# Mutating a nanobody against a Pseudidiomarina DUF2059 protein

The surface covered by this nanobody was a patchwork of helices and loops, where aromatic and aliphatic side chains lay among charged ones. It belonged to a DUF2059 domain-containing protein from Pseudidiomarina. Every structure and outcome described here was computed, and none was measured.

Target sequence: MKVLPTLLAASVFMTYASYAADSAVVETTKPSVYVLDEENQRLADTYARMLRYYEQRNFSSTRSVRVLMSNYPHHVEPILYAAFDRYPRHYRHIIKAAIDAEPAFTRDVISAALNLRVADPAEIVRIAVETEPSYAEAIVGTVDEIDPAHLNEVIRVAVTTEPYTADGILRANKEAEVGKLESIIQAVLAAAPAVGGYLADTISDIIGSAEAEESGEIKQDQERQRAITLLRSAYNAGGLTKEQLNAIAARHELTSQELDSIVNQ

Starting nanobody: QVQLQESGGGLVQAGGSLRLSCAASGTTVSSYIMGWYRQAPGKEREFVATIFRSGDTNYADSVKGRFTISRDNAKNTVYLQMNSLKPEDTAVYYCAVVMFFRGINYYWGQGTQVTVSS

Residues are numbered sequentially along each chain, without an antibody numbering scheme. In the starting model, the binder's first variable loop, CDR1, touched target Gln41, Tyr81 and Asp85. CDR2 reached Asp45, Asp85, Pro88, Arg89 and Arg117, while CDR3 spread over residues near Asn40, Pro78 and Asn115. Each mutant was compared with the template, meaning the best design so far, which at first was the starting nanobody.

## Tyr32→Asn

The mutation Tyr32→Asn in CDR1 reduced predicted binding. The tyrosine had rested against target Gln41, and a short amide would offer less surface there than an aromatic ring. The mutant could not be placed reliably on the target, so this explanation remained an inference.

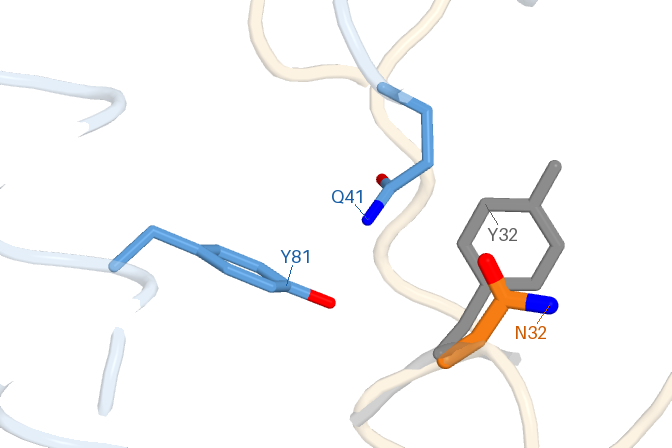
Tyr32→Asn is overlaid on the template's pose near target Gln41 and Tyr81, with the old side chain gray, the new one orange and target residues blue. Each close-up shows one of several predicted models, with close polar atoms joined by dashes; the description keeps to bonds found in a majority of the models.

## Ile33→Pro and Asp56→Ala

Predicted binding was reduced when Ile33→Pro in CDR1 was combined with Asp56→Ala in CDR2. Ile33 had packed against target Tyr81 and Asp85, while Asp56 had touched target Pro88 and formed a salt bridge with Arg89. Proline restricts the backbone and alanine carries no charge, so either could have done harm. No dependable model of the complex emerged.

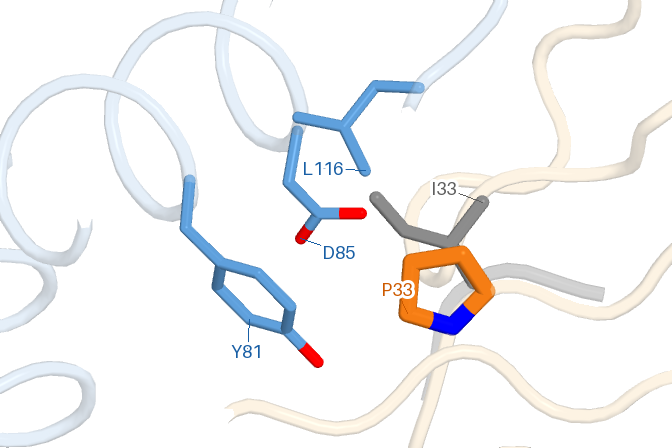
Ile33→Pro is shown with target Tyr81, Asp85 and Leu116.

## Arg102→Tyr

Replacing CDR3 Arg102 with tyrosine greatly reduced predicted binding. The arginine had only grazed target Asn40, and the mutant's position was uncertain, so the contacts did not explain a loss of this size.

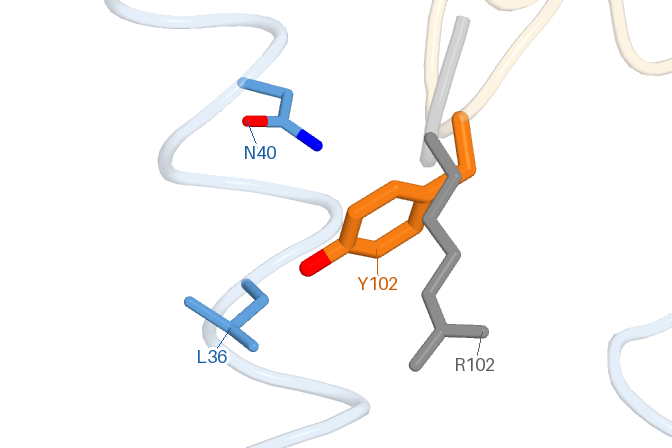
Arg102→Tyr is superimposed on the template's pose beside target Leu36 and Asn40.

## Asn58→Glu

With Asn58→Glu in CDR2, predicted binding was sharply reduced. The asparagine had made a hydrogen bond to the backbone of target Arg117. An amide can donate a hydrogen bond to a backbone carbonyl, whereas the longer, ionized glutamate cannot. That was a plausible cause, although the mutant gave no trustworthy pose in which to check it.

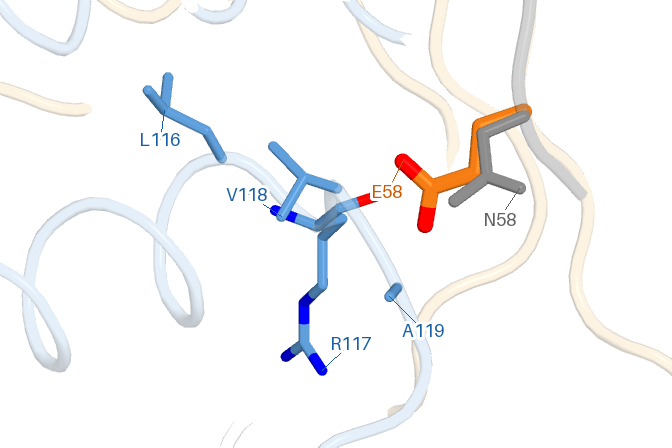
Asn58→Glu is overlaid on the template's pose alongside target Leu116, Arg117, Val118 and Ala119.

## Thr50→Glu and Tyr107→Arg

The mutant carrying Thr50→Glu in CDR2 and Tyr107→Arg in CDR3 showed reduced predicted binding. Thr50 had brushed target Leu116 and Arg117, and Tyr107 had no consistent partner. Introducing charges at the margins of the interface may have been costly, but with the complex poorly defined, neither mutation could be singled out.

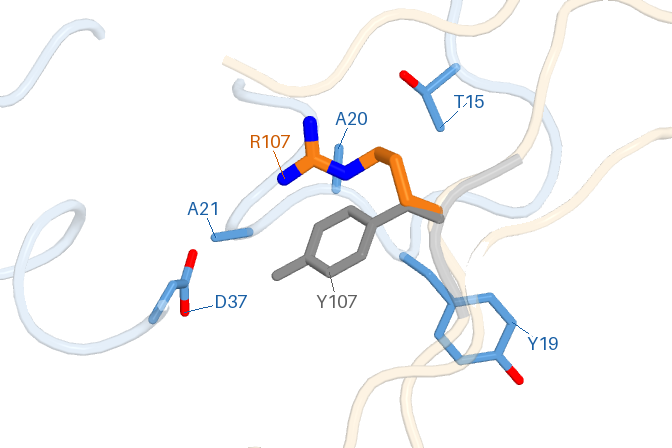
Tyr107→Arg is superimposed on the template's pose with target Thr15, Tyr19, Ala20, Ala21 and Asp37.

## Phe100→Asn and Gly103→Tyr

Together, Phe100→Asn and Gly103→Tyr in CDR3 reduced predicted binding. Phe100 had lain against target Asn40, Gln41, Glu77 and Pro78, while Gly103 had scarcely reached Glu77. The mutant both gave up a broad ring and added bulk where glycine had allowed the loop to bend freely. It settled into no convincing pose, and the starting nanobody remained the template.

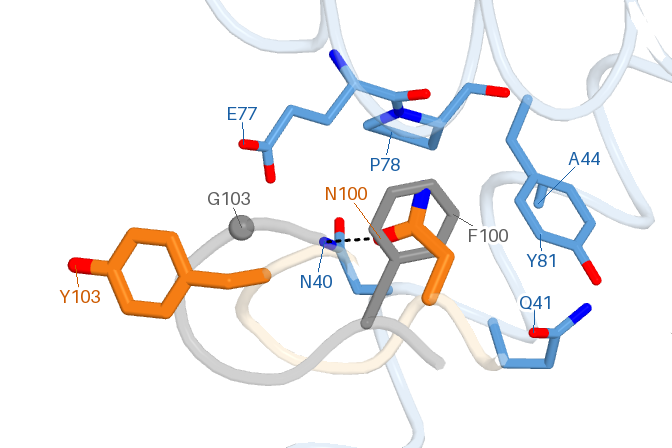
Phe100→Asn and Gly103→Tyr are shown among target Asn40, Gln41, Ala44, Glu77, Pro78 and Tyr81.

## Ser31→Asp and Phe101→Asp

Predicted binding was greatly improved by Ser31→Asp in CDR1 together with Phe101→Asp in CDR3. Binder position 31 had no steady partner before or after. Phe101 had packed against target Asp37, whereas Asp101 touched target Asn40 and hydrogen-bonded to it. The pose shifted, bringing binder Asp56 against target Arg89 and ending the packing of binder Tyr106 on target Asn115.

A polar side chain may have suited this polar patch better than a phenyl ring, but the two mutations were not tested separately. This mutant became the template.

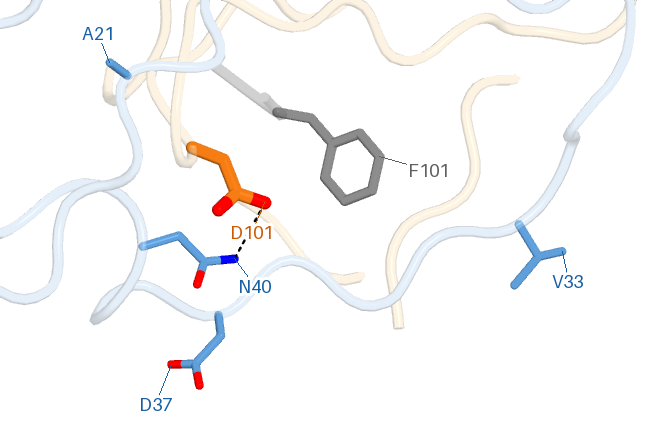
Phe101→Asp is shown with target Ala21, Val33, Asp37 and Asn40.

## Asp56→Ala

Made alone in the new template, Asp56→Ala greatly reduced predicted binding. Alanine still touched target Pro88, but both the packing and the salt bridge with Arg89 disappeared. The pose moved, and binder Tyr106 regained its packing against target Asn115 without making up the loss. This single mutation suggested that the acid's pairing with Arg89 mattered.

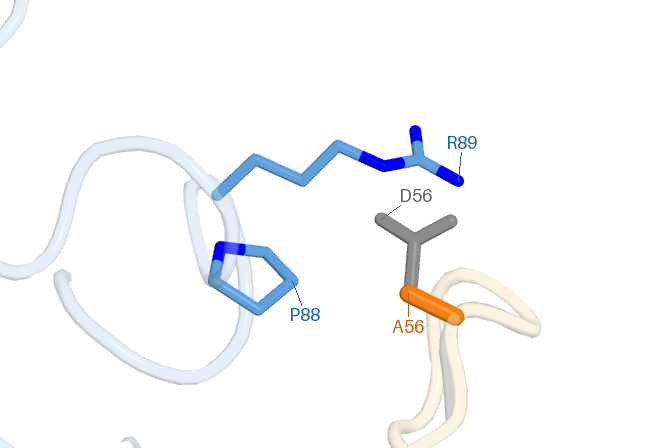
Asp56→Ala is shown beside target Pro88 and Arg89.

## Met99→Lys and Tyr106→His

The CDR3 mutations Met99→Lys and Tyr106→His improved predicted binding. Lys99 kept the methionine's packing against target Leu36 and Gln41 and added a hydrogen bond to the backbone of Asp37. Lysine could do both because its long hydrocarbon stem ends in an amino group. His106 preserved the hydrogen bond to the backbone of target Asn115 and also packed against that residue.

As the pose shifted, binder Ile33 gained a backbone hydrogen bond to target Tyr81. Binder Asp56 lost its packing on target Arg89, and binder Phe100 drew away from target Ala44 and Tyr81. The gain could be credited only to the pair, and both mutations passed into the template.

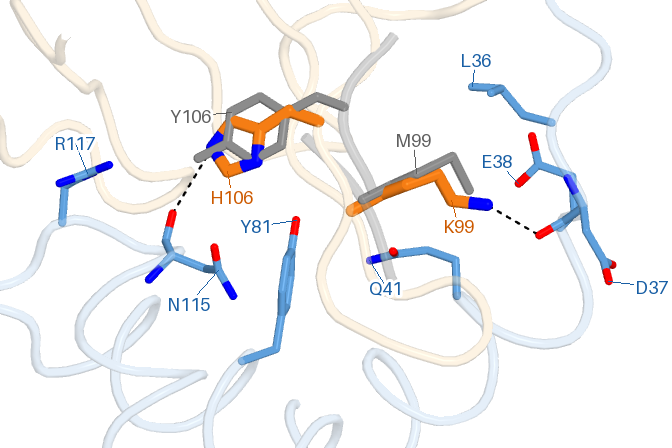
Met99→Lys and Tyr106→His are shown with target Leu36, Asp37, Glu38, Gln41, Tyr81, Asn115 and Arg117.

## Ile33→Leu and Tyr107→Ala

Combining Ile33→Leu with Tyr107→Ala left predicted binding much reduced. Leu33 still packed against target Tyr81 and Asp85 and now reached Leu116, but lacked the backbone hydrogen bond to Tyr81. Tyr107 had by this stage lain against target Tyr34 and Leu36, and alanine retained only Tyr34.

Binder Asp101 gained a hydrogen bond to target Tyr34, but those from binder His106, Trp108 and Gln110 to target Asn115, Tyr34 and Ser32, respectively, were lost. Removing the ring may have loosened this edge of the interface, though Leu33 could have contributed.

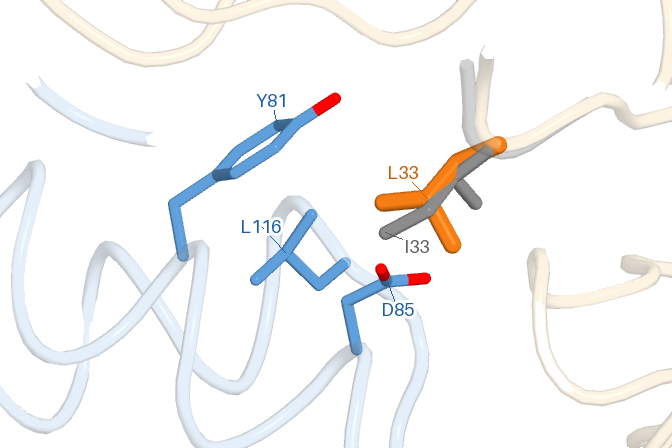
Ile33→Leu is shown with target Tyr81, Asp85 and Leu116.

## Tyr107→Ile

On its own, Tyr107→Ile also reduced predicted binding by a wide margin. Isoleucine held on to target Leu36 but not Tyr34. In the altered pose, binder Phe100 regained target Tyr81, while the nanobody's N-terminus came away: Gln1 left target Val33, and Val2 lost its packing and backbone hydrogen bond with target Tyr34. Hydrophobicity alone was apparently insufficient, perhaps because a broad ring was needed to span Tyr34 and Leu36.

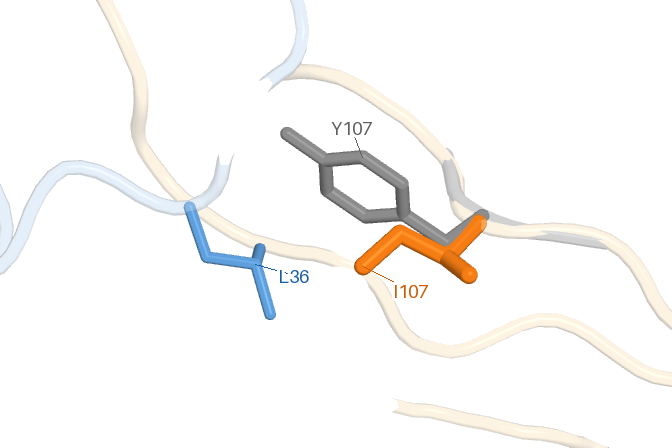
Tyr107→Ile is shown near target Leu36, with the template laid onto the mutant's pose.

## Asp56→Glu

Predicted binding was essentially unchanged by Asp56→Glu. Glutamate kept the contact with target Pro88 and the salt bridge with Arg89, and added packing against that arginine. Set beside the alanine mutant, this implied that charge mattered more here than exact length. The template kept its aspartate.

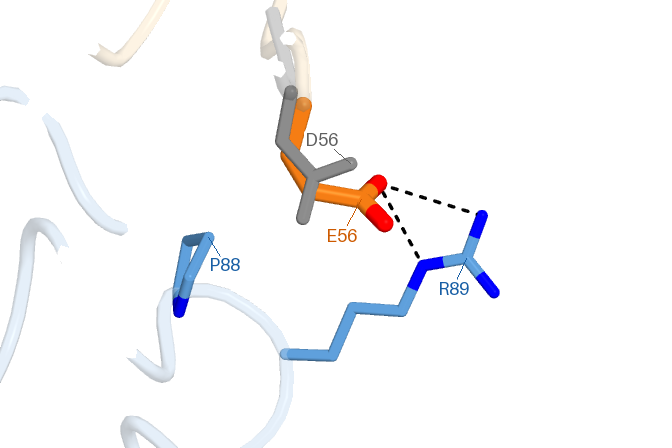
Asp56→Glu is shown beside target Pro88 and Arg89.

## Asp31→Arg and Ser54→Asp

Asp31→Arg in CDR1 and Ser54→Asp in CDR2 together reduced predicted binding severely. Asp31 had been in marginal contact with target Gln41, as had Ser54 with target Asp85 and Pro88. Neither replacement found a stable partner. The pose shifted, and binder Gln1 and Val2 parted from target Val33 and Tyr34. Repulsion between the new Asp54 and target Asp85 was conceivable, but the local contacts established no cause.

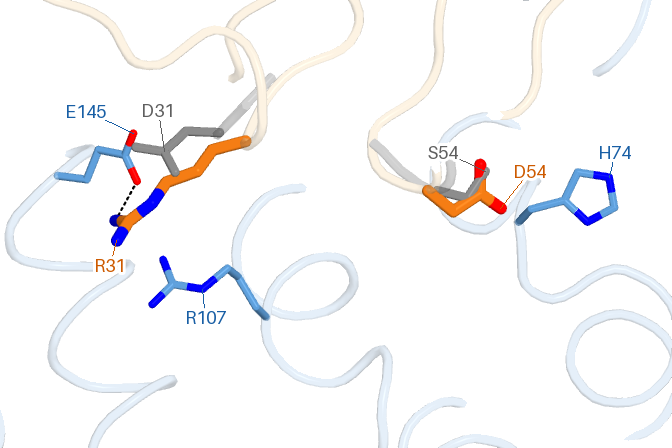
Asp31→Arg and Ser54→Asp are shown with target His74, Arg107 and Glu145, with the template laid onto the mutant's pose.

## Asp31→Lys and Phe52→His

Predicted binding was again greatly reduced when Asp31→Lys accompanied Phe52→His in CDR2. Lys31 formed a salt bridge with target Glu38. His52 kept the phenylalanine's packing against target Asp85 and Pro88 and hydrogen-bonded to Asp85, but no longer reached Val118. Binder Asn58 gained a hydrogen bond to the backbone of target Val118, while binder Asp56 lost its salt bridge with target Arg89.

The new polar contacts apparently did not repay these losses. Since both mutants with a basic residue at binder position 31 fared badly, that charge may also have been unfavorable.

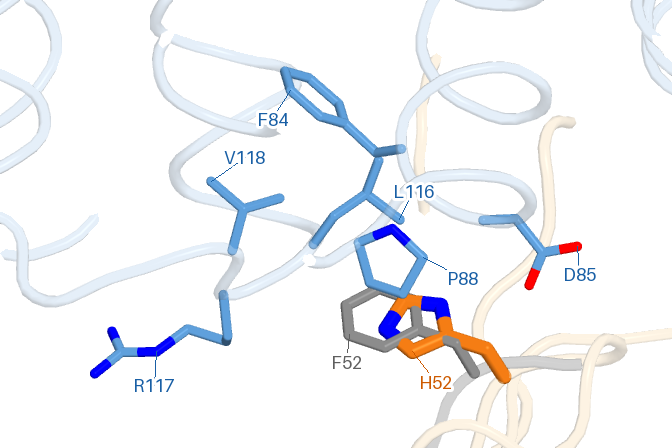
Phe52→His is shown among target Phe84, Asp85, Pro88, Leu116, Arg117 and Val118.

## Arg53→Thr

The single CDR2 mutation Arg53→Thr improved predicted binding. Arginine had formed salt bridges with target Asp45 and Asp85. Threonine gave these up, kept the packing and backbone hydrogen bond with Asp85, and added a hydrogen bond to it through the hydroxyl group.

Elsewhere, binder Asp56 packed against target Arg89 again, and binder Phe100 against target Ala44 and Tyr81. Binder Ile33 lost its contacts with target Tyr81, and binder Val2 its packing on target Tyr34. A compact hydrogen-bond donor may have seated the loops better than a long, flexible arginine. This mutant became the template.

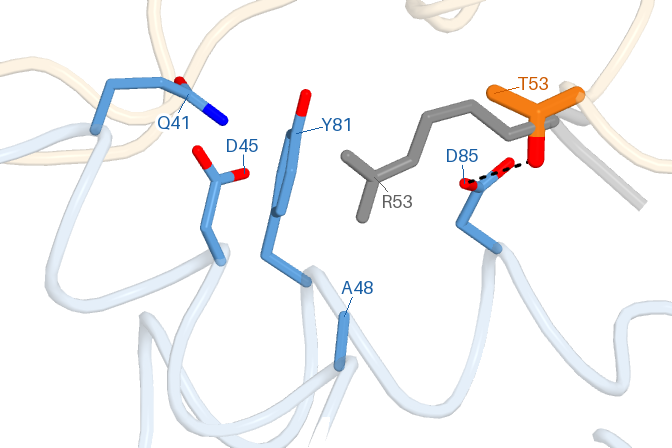
Arg53→Thr is shown with target Gln41, Asp45, Ala48, Tyr81 and Asp85.

## Phe100→Ser and Ile104→Tyr

The CDR3 pair Phe100→Ser and Ile104→Tyr left predicted binding about the same. Ser100 kept the backbone hydrogen bonds to target Gln41 and packed against Gln41 and Tyr81, but gave up Asn40, Ala44, Glu77 and Pro78. Tyr104 retained the isoleucine's contacts with target Tyr81, Ala112 and Leu116, extended to Asn115 and Glu77, and hydrogen-bonded to the Glu77 backbone.

Binder Ile33 gained contacts with target Tyr81 and Leu116, while binder Val2 left target Leu36 and binder His106 lost its hydrogen bond to target Asn115. The new ring may have compensated for the one removed. The template was retained.

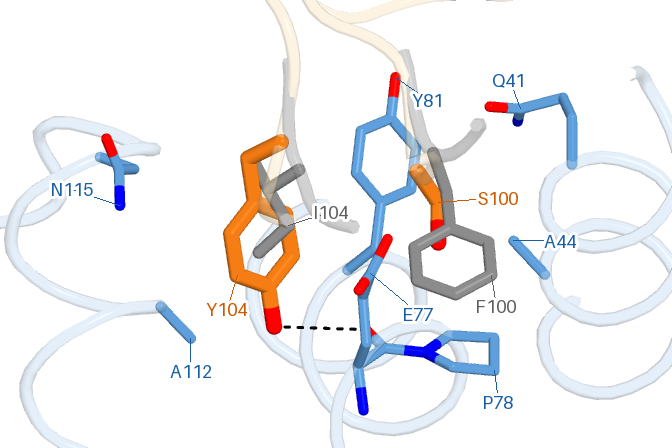
Phe100→Ser and Ile104→Tyr are shown with target Gln41, Ala44, Glu77, Pro78, Tyr81, Ala112 and Asn115.

## Thr50→Gln and Thr53→His

In CDR2, Thr50→Gln with Thr53→His strongly reduced predicted binding. Gln50 gained a hydrogen bond to the backbone of target Leu116, which threonine had only skimmed. His53 kept the packing and backbone hydrogen bond with target Asp85 but lost the side-chain hydrogen bond. That loss may have been responsible, although the larger residue at binder position 50 could equally have been at fault.

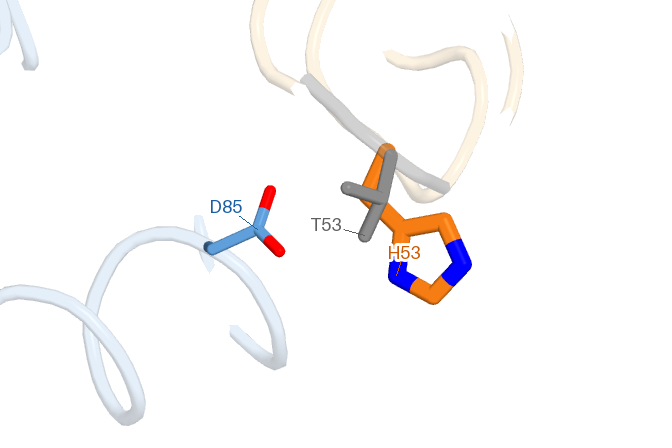
Thr53→His is shown beside target Asp85.

## The final design and what the target favored

The best design was the Arg53→Thr mutant, which also carried Ser31→Asp, Met99→Lys, Phe101→Asp and Tyr106→His. Its predicted binding was greatly improved over the starting nanobody, and its interface was modelled with confidence.

Final nanobody: QVQLQESGGGLVQAGGSLRLSCAASGTTVSDYIMGWYRQAPGKEREFVATIFTSGDTNYADSVKGRFTISRDNAKNTVYLQMNSLKPEDTAVYYCAVVKFDRGINHYWGQGTQVTVSS

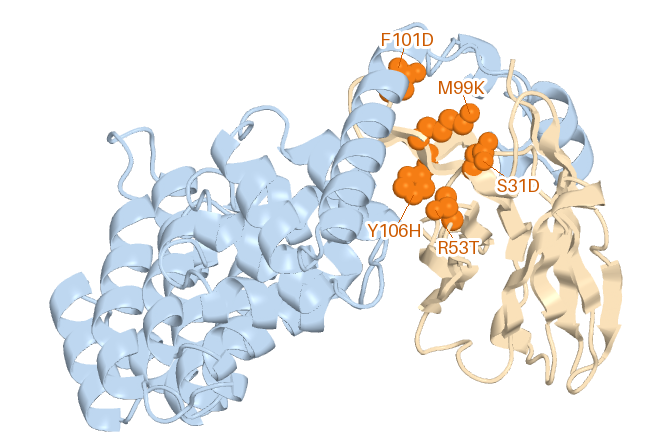
The final complex is shown with the target pale blue, the binder pale orange and the side chains that differ from the start as orange spheres.

In CDR2, the predictions favored an acid of either length at position 56 facing target Arg89, threonine at 53 to hydrogen-bond with target Asp85, and a neutral amide at 58 for the backbone of target Arg117. Binder Phe52 covered target Pro88 and Val118, though its role was never tested alone. In CDR1, tyrosine was preferred to asparagine at position 32, against target Gln41.

In CDR3, they favored an aromatic ring at 107 across target Tyr34 and Leu36, next to the backbone hydrogen bonds from binder Val2 and Trp108 to target Tyr34. They also favored keeping Arg102, which in the final model formed a salt bridge with target Asp37. Binder Asp101 ended up hydrogen-bonded to the backbone of that same residue despite their like charges. Asp101 with Asp31, and Lys99 with His106, were supported only as pairs. Binder positions 100 and 104 covered the surface around target Tyr81, and tolerated moving the ring from one to the other.

The predictions argued against removing the charge at binder position 56, adding one at 58, or putting a smaller aliphatic residue at 107. Less certainly, they disfavored basic residues at 31 and larger polar ones at 50. A new salt bridge or hydrogen bond did not reliably improve predicted binding when established contacts were lost along with it.